# Three helices on a UPF0175 protein: reading a binder interface one mutation at a time

The target is a UPF0175 family protein from Cyanophyceae, and the sequence used may be one domain of it. The binder is a 94-residue minibinder built from three helices. Everything said here about binding, structures and outcomes alike, is calculated rather than observed in an experiment.

Target sequence: MTINVTFPEELLIATREEKSVFSRKVMIYTLGHLYQEGKISGGLVAKVLKCDLQTAYTILSEYGFSLIDYEQYEWELELETSKEIANKINNK

Starting design: MSEERVERILARFFSVIAYILEHYGELFKKASSGNPEVSPEDKESAKAAFDALDRFEDKLIELMEKGELDPEIARFHMKRARGVMHRLLKLLRQ

Backbone model:
């Protein structure tokens, strides 16, 4: 089942974009918001946008939805934590 | 027993994260400072790691929907995966 959404003509005129371009941007913002909320993965974004996974994540990053850039010391701490937690769960 | 299964899934996730950070750590440092040389083999394995992390996100969402994983805990792990995926994407786009 699909739904249709009506947009007022004034919005389309203001953006000066073709309907297909506007419609794709609306979809990207919707998917990006759901992605940030943790409700979907980038895989579903790729499926809906009909592109490969790398492209989907690139689009999300360009729209600001997946930009997480930790400093080096934060990554080193993350590595140590991941090893410790994995070892505890595995009892190895 | 579902609790033991969830713990094993998370252990694999933590192990994958640790492996990526160790294996690509120097490439991540070079990518942050400019012009890394990324071999086709490194790109291929980085793509495999990137795809694997996306599948782990799907698994976390599945566990959350089944009520087997606390949403706050799931979001925490997704955030970690996404940070690593962001760095991998930088290598793949070289």
């Amino acid at each position: 089942m699909t739904i249709n959404v009506t947009f007022p003509e004034e919005l389309l005129i203001a953006t000066r974009e073709e309907k297909s371009v506007f419609s794709r941007k609306v979809m990207i913002y919707t998917l990006g918001h759901l992605y940030q909320e943790g409700k979907i993965s980038g895989g579903l974004v790729a499926k809906v946008l009909k592109c490969d996974l790398q492209t989907a994540y690139t689009i999300l990053s360009e729209y600001g939805f997946s930009l997480i850039d930790y400093e080096q010391y934060e990554w080193e701490l993350e590595l140590e934590t991941s090893k410790e937690i994995a070892n505890k769960i595995n009892n190895k | 027993m579902s609790e033991e299964r969830v713990e094993r899934i998370l252990a694999r996730f933590f192990s994958v994260i640790a492996y990526i950070l160790e294996h690509y750590g120097e490439l991540f440092k070079k990518a942050s400072s400019g012009n890394p040389e990324v071999s086709p083999e490194d790109k291929e394995s980085a793509k495999a790691a990137f795809d694997a992390l996306d599948r782990f996100e799907d698994k976390l969402i599945e566990l959350m929907e089944k009520g087997e994983l606390d949403p706050e805990i799931a979001r925490f792990h997704m955030k970690r995966a996404r940070g690593v995926m962001h760095r991998l994407l930088k290598l793949l786009r070289q």

## The site and the starting design

The binder's helix 1 lies along a late stretch of target helix, where Ala11, Phe14, Ile17 and Leu21 pack on target residues from Trp75 to Ile89. Glu22 forms a salt bridge with target Lys83.

Helix 2 covers a different patch. Its Phe50 packs on target Leu53, Gln54 and Tyr57, while Asp54, Asp58 and Ile61 meet the stretch from Lys39 to Gly43.

Helix 3 touches both regions and the loop between them. Arg82 reaches target Tyr35, Met85 and Leu89 meet Tyr57, and Arg80 pairs with Glu78. The site therefore mixes greasy and aromatic surface with charged and polar groups.

Each candidate below is compared with the current lead, which at first is the starting design.

## Helix 3 among the tyrosines

Q: Binder Met85 packs on target Tyr57. How does Met85Phe compare with the current lead?

A: It comes out behind in the prediction, and the lead stays. The model finds no placement for Phe85 that it trusts, so there are no new contacts to read. Phenylalanine is bulkier and more rigid than methionine, which may suit this spot less well.

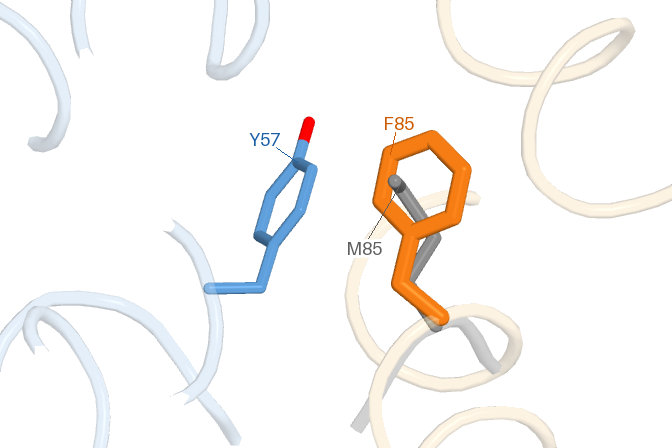
Met85Phe beside target Tyr57, with the old side chain in gray, the new one in orange and the target in blue. In every panel, a dashed line is a polar contact in that particular model; a bond that most other predictions lack is treated as absent in the text.

Q: Binder Gly83 sits close to target Ile68, Tyr70 and Trp75 but makes only slight contact. What does Gly83Asp do?

A: The mutation is predicted to impair binding, so the lead is unchanged. Asp83 has no reliable modelled position. A plausible reason is that a negative charge is a poor match for a largely nonpolar, aromatic neighborhood.

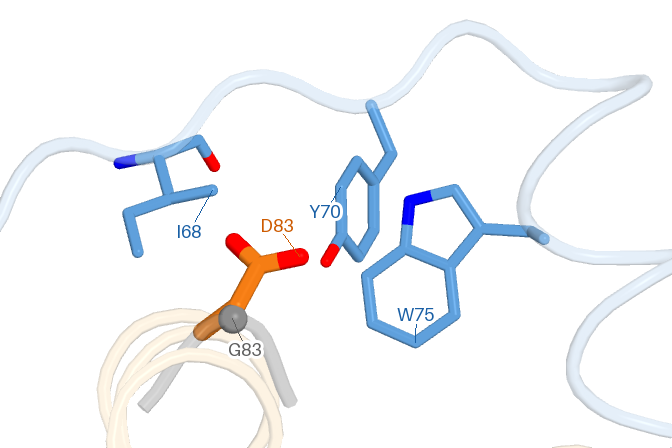
Gly83Asp near target Ile68, Tyr70 and Trp75.

Q: Binder Arg82 hydrogen-bonds to the backbone of target Tyr35 and Ile40, and it also hydrogen-bonds to and packs on Tyr35 itself. What follows from Arg82Pro?

A: The modelled interface deteriorates sharply, and the lead is kept. The pose is too uncertain to assign contacts to Pro82. Proline's nonpolar side chain cannot make the hydrogen bonds that arginine made, which probably contributes.

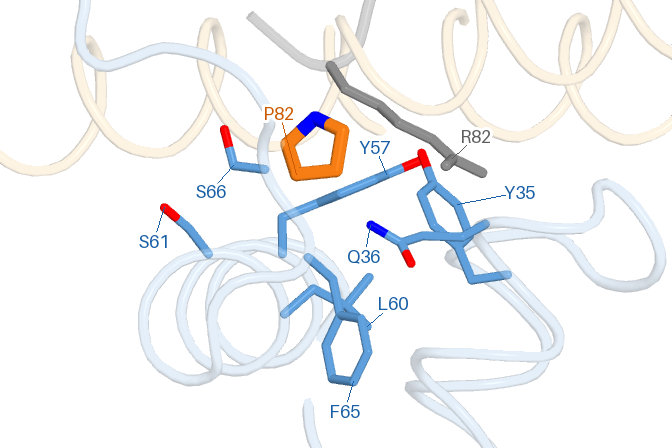
Arg82Pro with the surrounding target residues, including Tyr35, Tyr57 and Ser66.

Q: Back at Gly83, with the same slight contacts to target Ile68, Tyr70 and Trp75, what does Gly83Ala do?

A: This candidate is predicted to improve binding and becomes the current lead. Ala83 now packs on Tyr70 and Trp75, although binder Arg87 loses a hydrogen bond to the backbone of Tyr70. The likely gain is a small nonpolar contact with the two aromatic residues, without added charge.

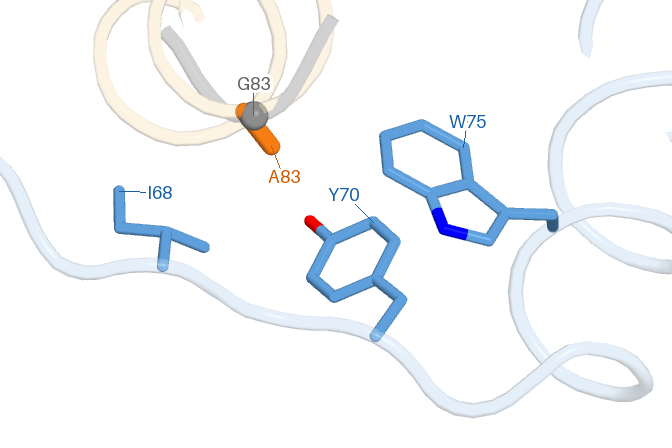
Gly83Ala near target Ile68, Tyr70 and Trp75.

## The start of helix 1 and the end of helix 3

Q: Binder Glu7, near the start of helix 1, only grazes target Ile89. Does Glu7Asp change the picture?

A: Hardly: predicted binding is about the same, and the mutation is not carried forward. Asp7 packs on Ile89, and binder Glu22 gains packing on target Leu79. The swap keeps the negative charge, which fits a small effect.

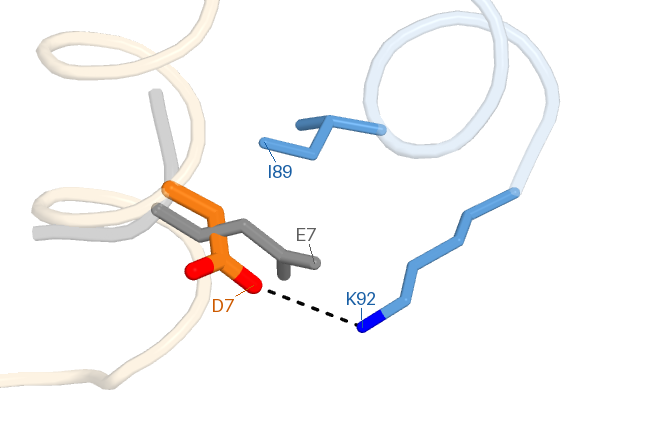
Glu7Asp near target Ile89 and Lys92.

Q: Binder Leu89 packs on target Gln54 and Tyr57. How does Leu89Val fare?

A: It is predicted to diminish binding, and the lead stands. Val89 still packs on Tyr57 but no longer on Gln54. Binder Glu57 and His86 gain hydrogen bonds to Tyr57 and Tyr35, while Asp54 loses its bonds to Tyr57 and to the backbone of Gly42. Valine's smaller side chain probably covers less of the surface.

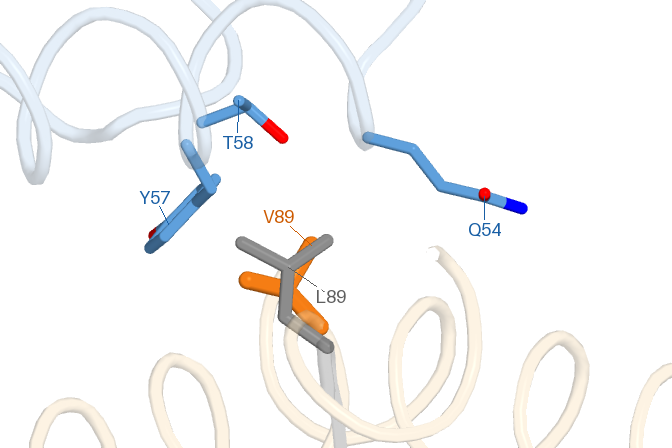
Leu89Val near target Gln54, Tyr57 and Thr58.

Q: The next candidate joins Ile61Tyr + Lys79Val + Leu89Asn. Binder Ile61 packs on target Lys39, Ile40 and Ser41, Lys79 grazes Tyr70, and Leu89 packs on Gln54 and Tyr57. What does the set do?

A: The modelled interface deteriorates, and none of the three is kept. Yet new contacts are plentiful. Tyr61 hydrogen-bonds to the backbone of Gly38, Ile40 and Ser41, Val79 packs on Leu67, and Asn89 hydrogen-bonds to Thr58 and the backbone of Gln54. Asn89 gives up the packing on Tyr57, and binder Ile17 and Ala18 lose packing on Ser82. The contacts do not show which mutation costs most.

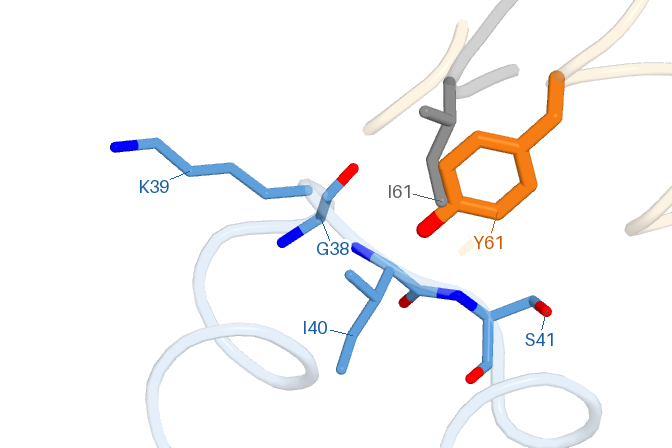
Ile61Tyr from the triple candidate, near target Gly38, Lys39, Ile40 and Ser41.

Q: Now take Arg80Glu + Ala83Leu + Leu92Ala. Binder Arg80 packs on and forms a salt bridge with target Glu78 and hydrogen-bonds to Ser82, Ala83 packs on Tyr70 and Trp75, and Leu92 packs on Gln54. What is the result?

A: It falls far behind in the prediction, so the lead remains. None of the three new residues has a dependable modelled position. Arg80Glu would set two negative charges against each other at target Glu78, a likely problem, but the three effects cannot be separated.

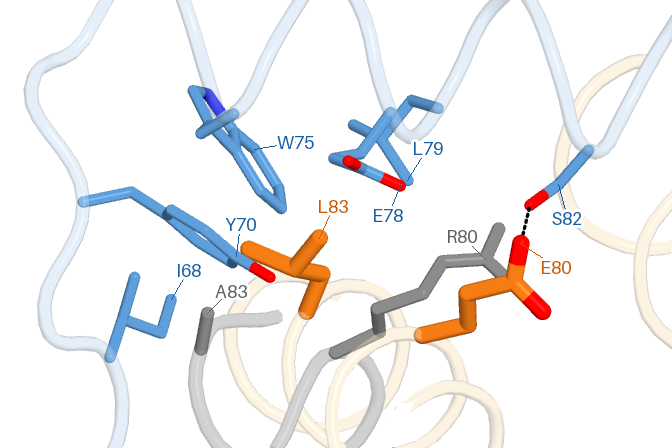
Ala83Leu and Arg80Glu near target residues including Tyr70, Trp75 and Glu78.

Q: Binder Leu92, near the end of helix 3, packs on target Gln54. What happens with Leu92Glu alone?

A: The mutation is predicted to impair binding, and Leu92 stays. Glu92 hydrogen-bonds to Gln54 in place of the earlier packing. That bond apparently does not repay the loss of a nonpolar side chain here.

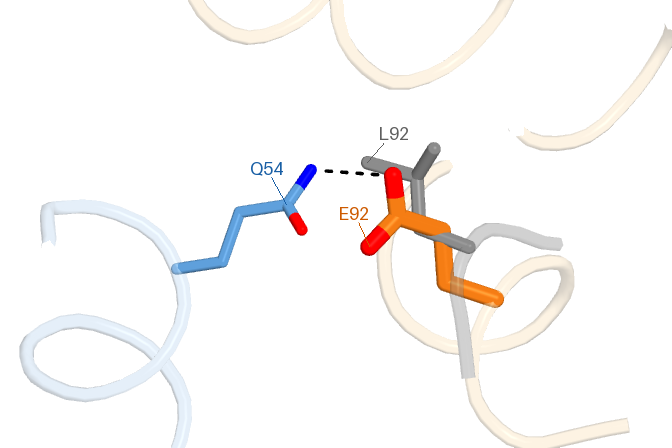
Leu92Glu beside target Gln54.

## The Tyr35 corner and the inner face of helix 2

Q: Glu7Asp returns in Glu7Asp + Glu37Asn + Arg82Gln. Binder Glu7 grazes target Ile89, Glu37 lies in a loop without steady target contact, and Arg82 packs on Tyr35 and hydrogen-bonds to it and to the backbone of Tyr35 and Ile40. How does the trio do?

A: It comes out ahead in the prediction, and all three mutations join the current lead. Asp7 packs on Ile89 and forms a salt bridge with Lys92. Gln82 keeps a hydrogen bond to the backbone of Tyr35 and adds packing and a hydrogen bond at Ser66. Asn37 still has no steady contact. Glu7Asp alone made little difference on this same lead, so the gain probably needs Glu37Asn, Arg82Gln or the combination; which one is unresolved.

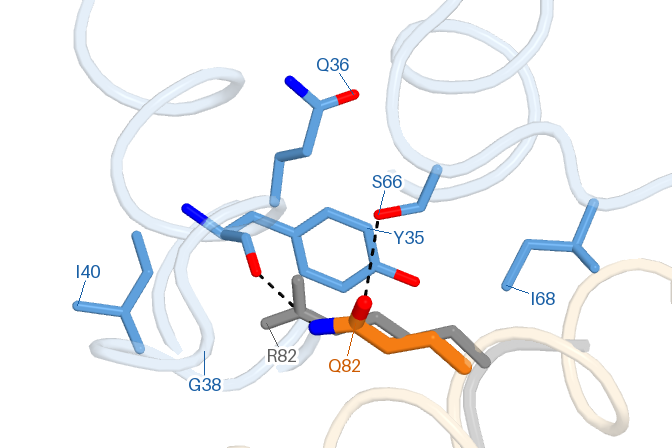
Arg82Gln from the triple candidate, near target residues including Tyr35, Ile40 and Ser66.

Q: Binder Phe50 on helix 2 packs on target Leu53, Gln54 and Tyr57. What does Phe50Ser do?

A: Predicted binding is weaker, and the lead is unchanged. Ser50 only brushes Leu53. Nearby, binder Met85 picks up packing on Leu53, and the backbone of Leu92 hydrogen-bonds to Gln54. These gains do not seem to replace a large aromatic side chain on a greasy patch.

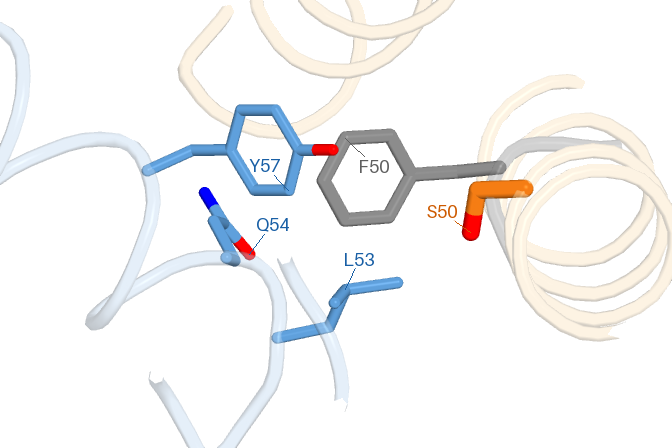
Phe50Ser near target Leu53, Gln54 and Tyr57.

Q: Binder Ala74, early in helix 3, has no steady target contact. What does Ala74Val bring?

A: The modelled interface improves, and Val74 is carried into the current lead. The new side chain makes only glancing contact with target Gly38. So slight a touch does not really explain the gain.

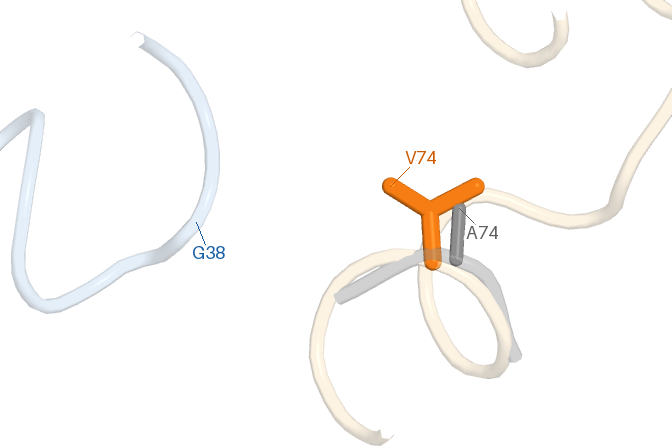
Ala74Val near target Gly38.

## The Trp75 side and the Tyr57 contact

Q: Consider Ser15Trp + Val74Leu + Arg87Tyr. Binder Ser15 grazes target Ala86, Val74 grazes Gly38, and Arg87 packs on Trp75 and hydrogen-bonds to Gln72. What does the combination do?

A: It is predicted to diminish binding by a wide margin, and nothing is kept. Trp15 does pack on Ala86, and Tyr87 packs on Trp75 while hydrogen-bonding to the backbone of Tyr70. However, Arg87's bond to Gln72 is gone, as is binder Ile17's packing on Ser82. Replacing arginine removes a positive charge, but the blame cannot be assigned among three mutations.

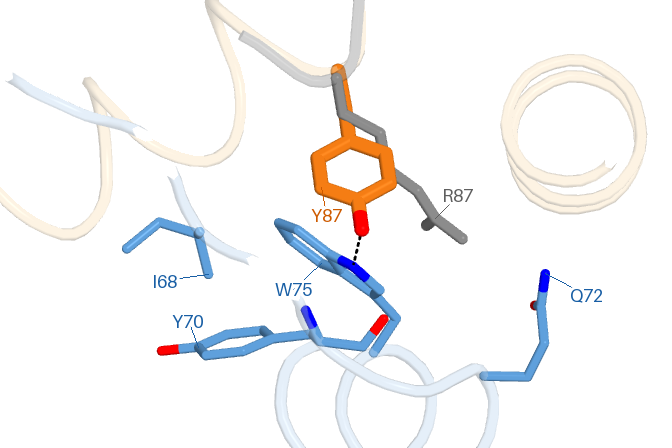
Arg87Tyr from the triple candidate, near target Ile68, Tyr70, Gln72 and Trp75.

Q: Binder Met85 still packs on target Tyr57. How does a polar replacement, Met85Gln, perform?

A: The candidate falls well behind in the prediction, so Met85 remains. Gln85 hydrogen-bonds to Tyr57, but binder Phe50 loses packing on Gln54 and Asp54 loses packing on Leu53. The likely cost is a polar group where a nonpolar one had been.

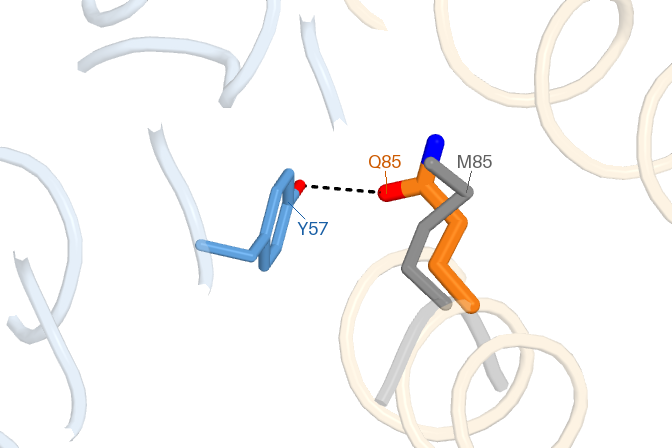
Met85Gln beside target Tyr57.

## The far side of helix 2 and the edge of helix 1

Q: Binder Phe56 on helix 2 has no steady target contact. What does Phe56Glu do?

A: It is predicted to boost binding, and Glu56 enters the current lead. The new residue does not touch the target either. Binder Ala18 gains packing on Lys83 and Ala83 on Tyr70, while Glu57 loses a hydrogen bond to the backbone of Gly42. These shifts do not clearly account for the improvement.

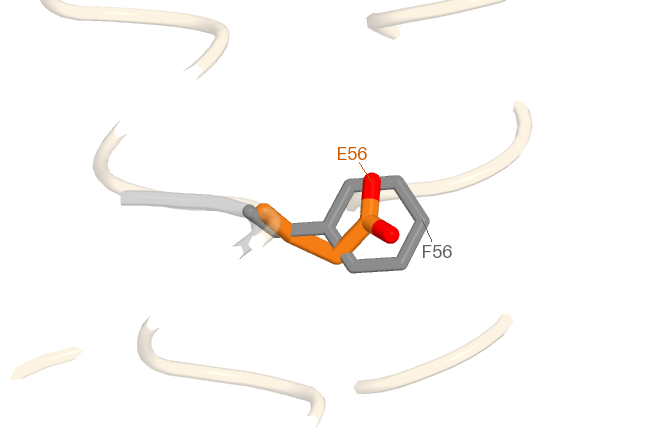
Phe56Glu on the binder, with no target residue close enough to be drawn.

Q: Binder Leu10 on helix 1 only skims target Ile89. What is the effect of Leu10Glu?

A: Predicted binding barely moves, and the lead keeps Leu10. Glu10 skims Ile89 just as leucine did. Elsewhere, binder His86 gains packing on Leu67 but loses its hydrogen bond to Tyr35. The weak contact before and after fits a position with little influence.

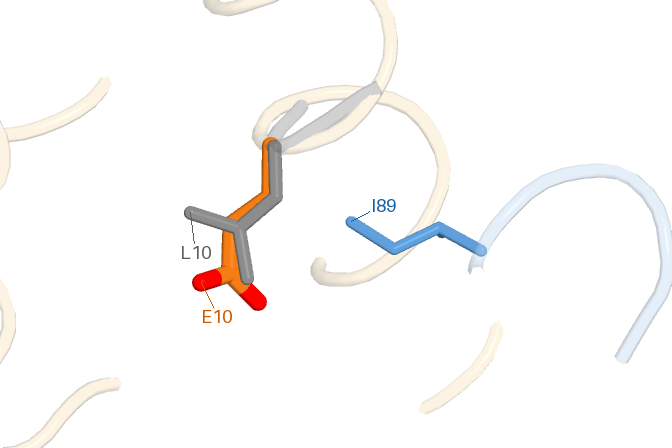
Leu10Glu near target Ile89.

## The middle of helix 3, revisited

Q: The lead now carries Glu56, and binder Met85 still packs on target Tyr57. Does Met85Gln behave differently in this setting?

A: No. The modelled interface again deteriorates strongly, and the lead is untouched. This time Gln85 barely meets Tyr57 and forms no steady hydrogen bond. Binder Phe50 loses packing on Gln54, and Glu57 loses its bond to Tyr57. Glutamine's polarity remains the likeliest drawback, with or without that hydrogen bond.

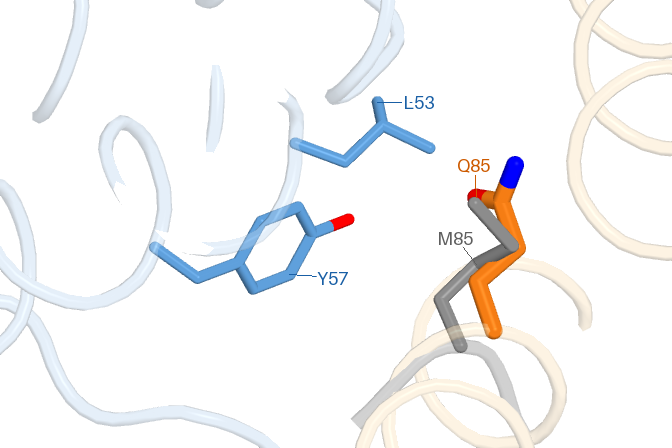
Met85Gln on the updated lead, near target Leu53 and Tyr57.

Q: Next comes Met78Ala + Arg87Leu + Leu89Phe. Binder Met78 packs on target Gly38, Arg87 packs on Trp75 and hydrogen-bonds to Gln72, and Leu89 packs on Tyr57. How does this set compare?

A: It is predicted to impair binding severely, and all three are dropped. The model cannot place the new residues with confidence. Arg87Leu removes both a charge and the ability to hydrogen-bond to Gln72, a plausible contributor, though the set does not isolate it.

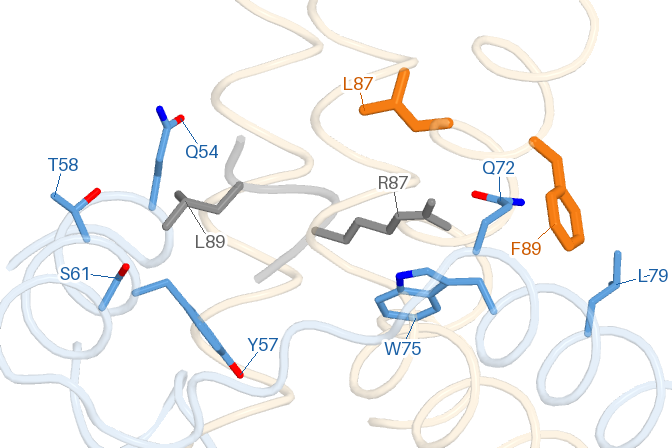
Leu89Phe and Arg87Leu laid onto the earlier design's pose, near target residues including Tyr57, Gln72 and Trp75.

Q: What if only binder Arg87, with its packing on target Trp75 and hydrogen bond to Gln72, is changed, as Arg87Gln?

A: This single mutation comes out far behind in the prediction, and Arg87 stays. Again there is no trustworthy pose from which to read contacts. Glutamine is polar but shorter and uncharged, which suggests that arginine's length, charge or both matter here.

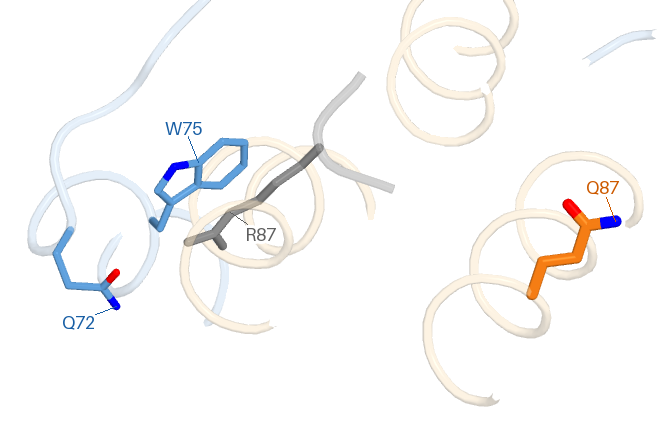
Arg87Gln laid onto the earlier design's pose, near target Gln72 and Trp75.

## The overall best design

The best design overall is the lead that took in Phe56Glu. It carries Glu7Asp, Glu37Asn, Ala74Val, Arg82Gln, Gly83Ala and Phe56Glu, and its predicted binding is far better than that of the starting design.

Final design: MSEERVDRILARFFSVIAYILEHYGELFKKASSGNPNVSPEDKESAKAAFDALDREEDKLIELMEKGELDPEIVRFHMKRAQAVMHRLLKLLRQ

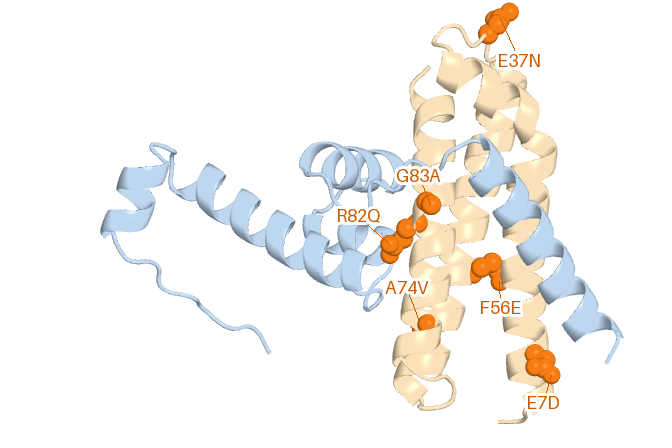
The whole final complex, with the target in pale blue, the binder in pale orange and the side chains that differ from the start as orange spheres.

## What this target wants from a binder

The predictions favor a nonpolar surface over target Leu53, Gln54 and Tyr57. Phe50 fills part of it, and serine does worse there. Met85 is best left alone: phenylalanine and glutamine both lose, even when glutamine hydrogen-bonds to Tyr57. Leu89 also looks well suited, since valine alone is worse, and asparagine and phenylalanine appear only in losing combinations. At Leu92, glutamate is worse, and alanine was tried only within a losing set.

Near target Ile68, Tyr70 and Trp75, position 83 favors a small nonpolar side chain. Alanine beats glycine, aspartate does worse, and leucine remains unresolved because it came with other changes. Next to it, Arg87 should stay an arginine: glutamine alone is far worse, and the sets containing tyrosine or leucine fail too.

At the Tyr35 corner, position 82 favors a side chain that can hydrogen-bond. Glutamine belongs to a winning trio, though its own share is unknown, and proline is far worse. Arg80 faces target Glu78, so a positive charge makes sense there, but its reversal was tested only in company.

The edge of helix 1 is more forgiving. Glu7Asp and Leu10Glu each change little alone, while the deeper helix 1 contacts, such as Phe14 and Leu21, were never varied. Val74 and Glu56 are favored despite little or no target contact, a reminder that contacts do not explain everything. The safest course is to keep the nonpolar core and Arg87, avoid placing charge or extra polarity in that core, and test grouped mutations singly before trusting any one of them.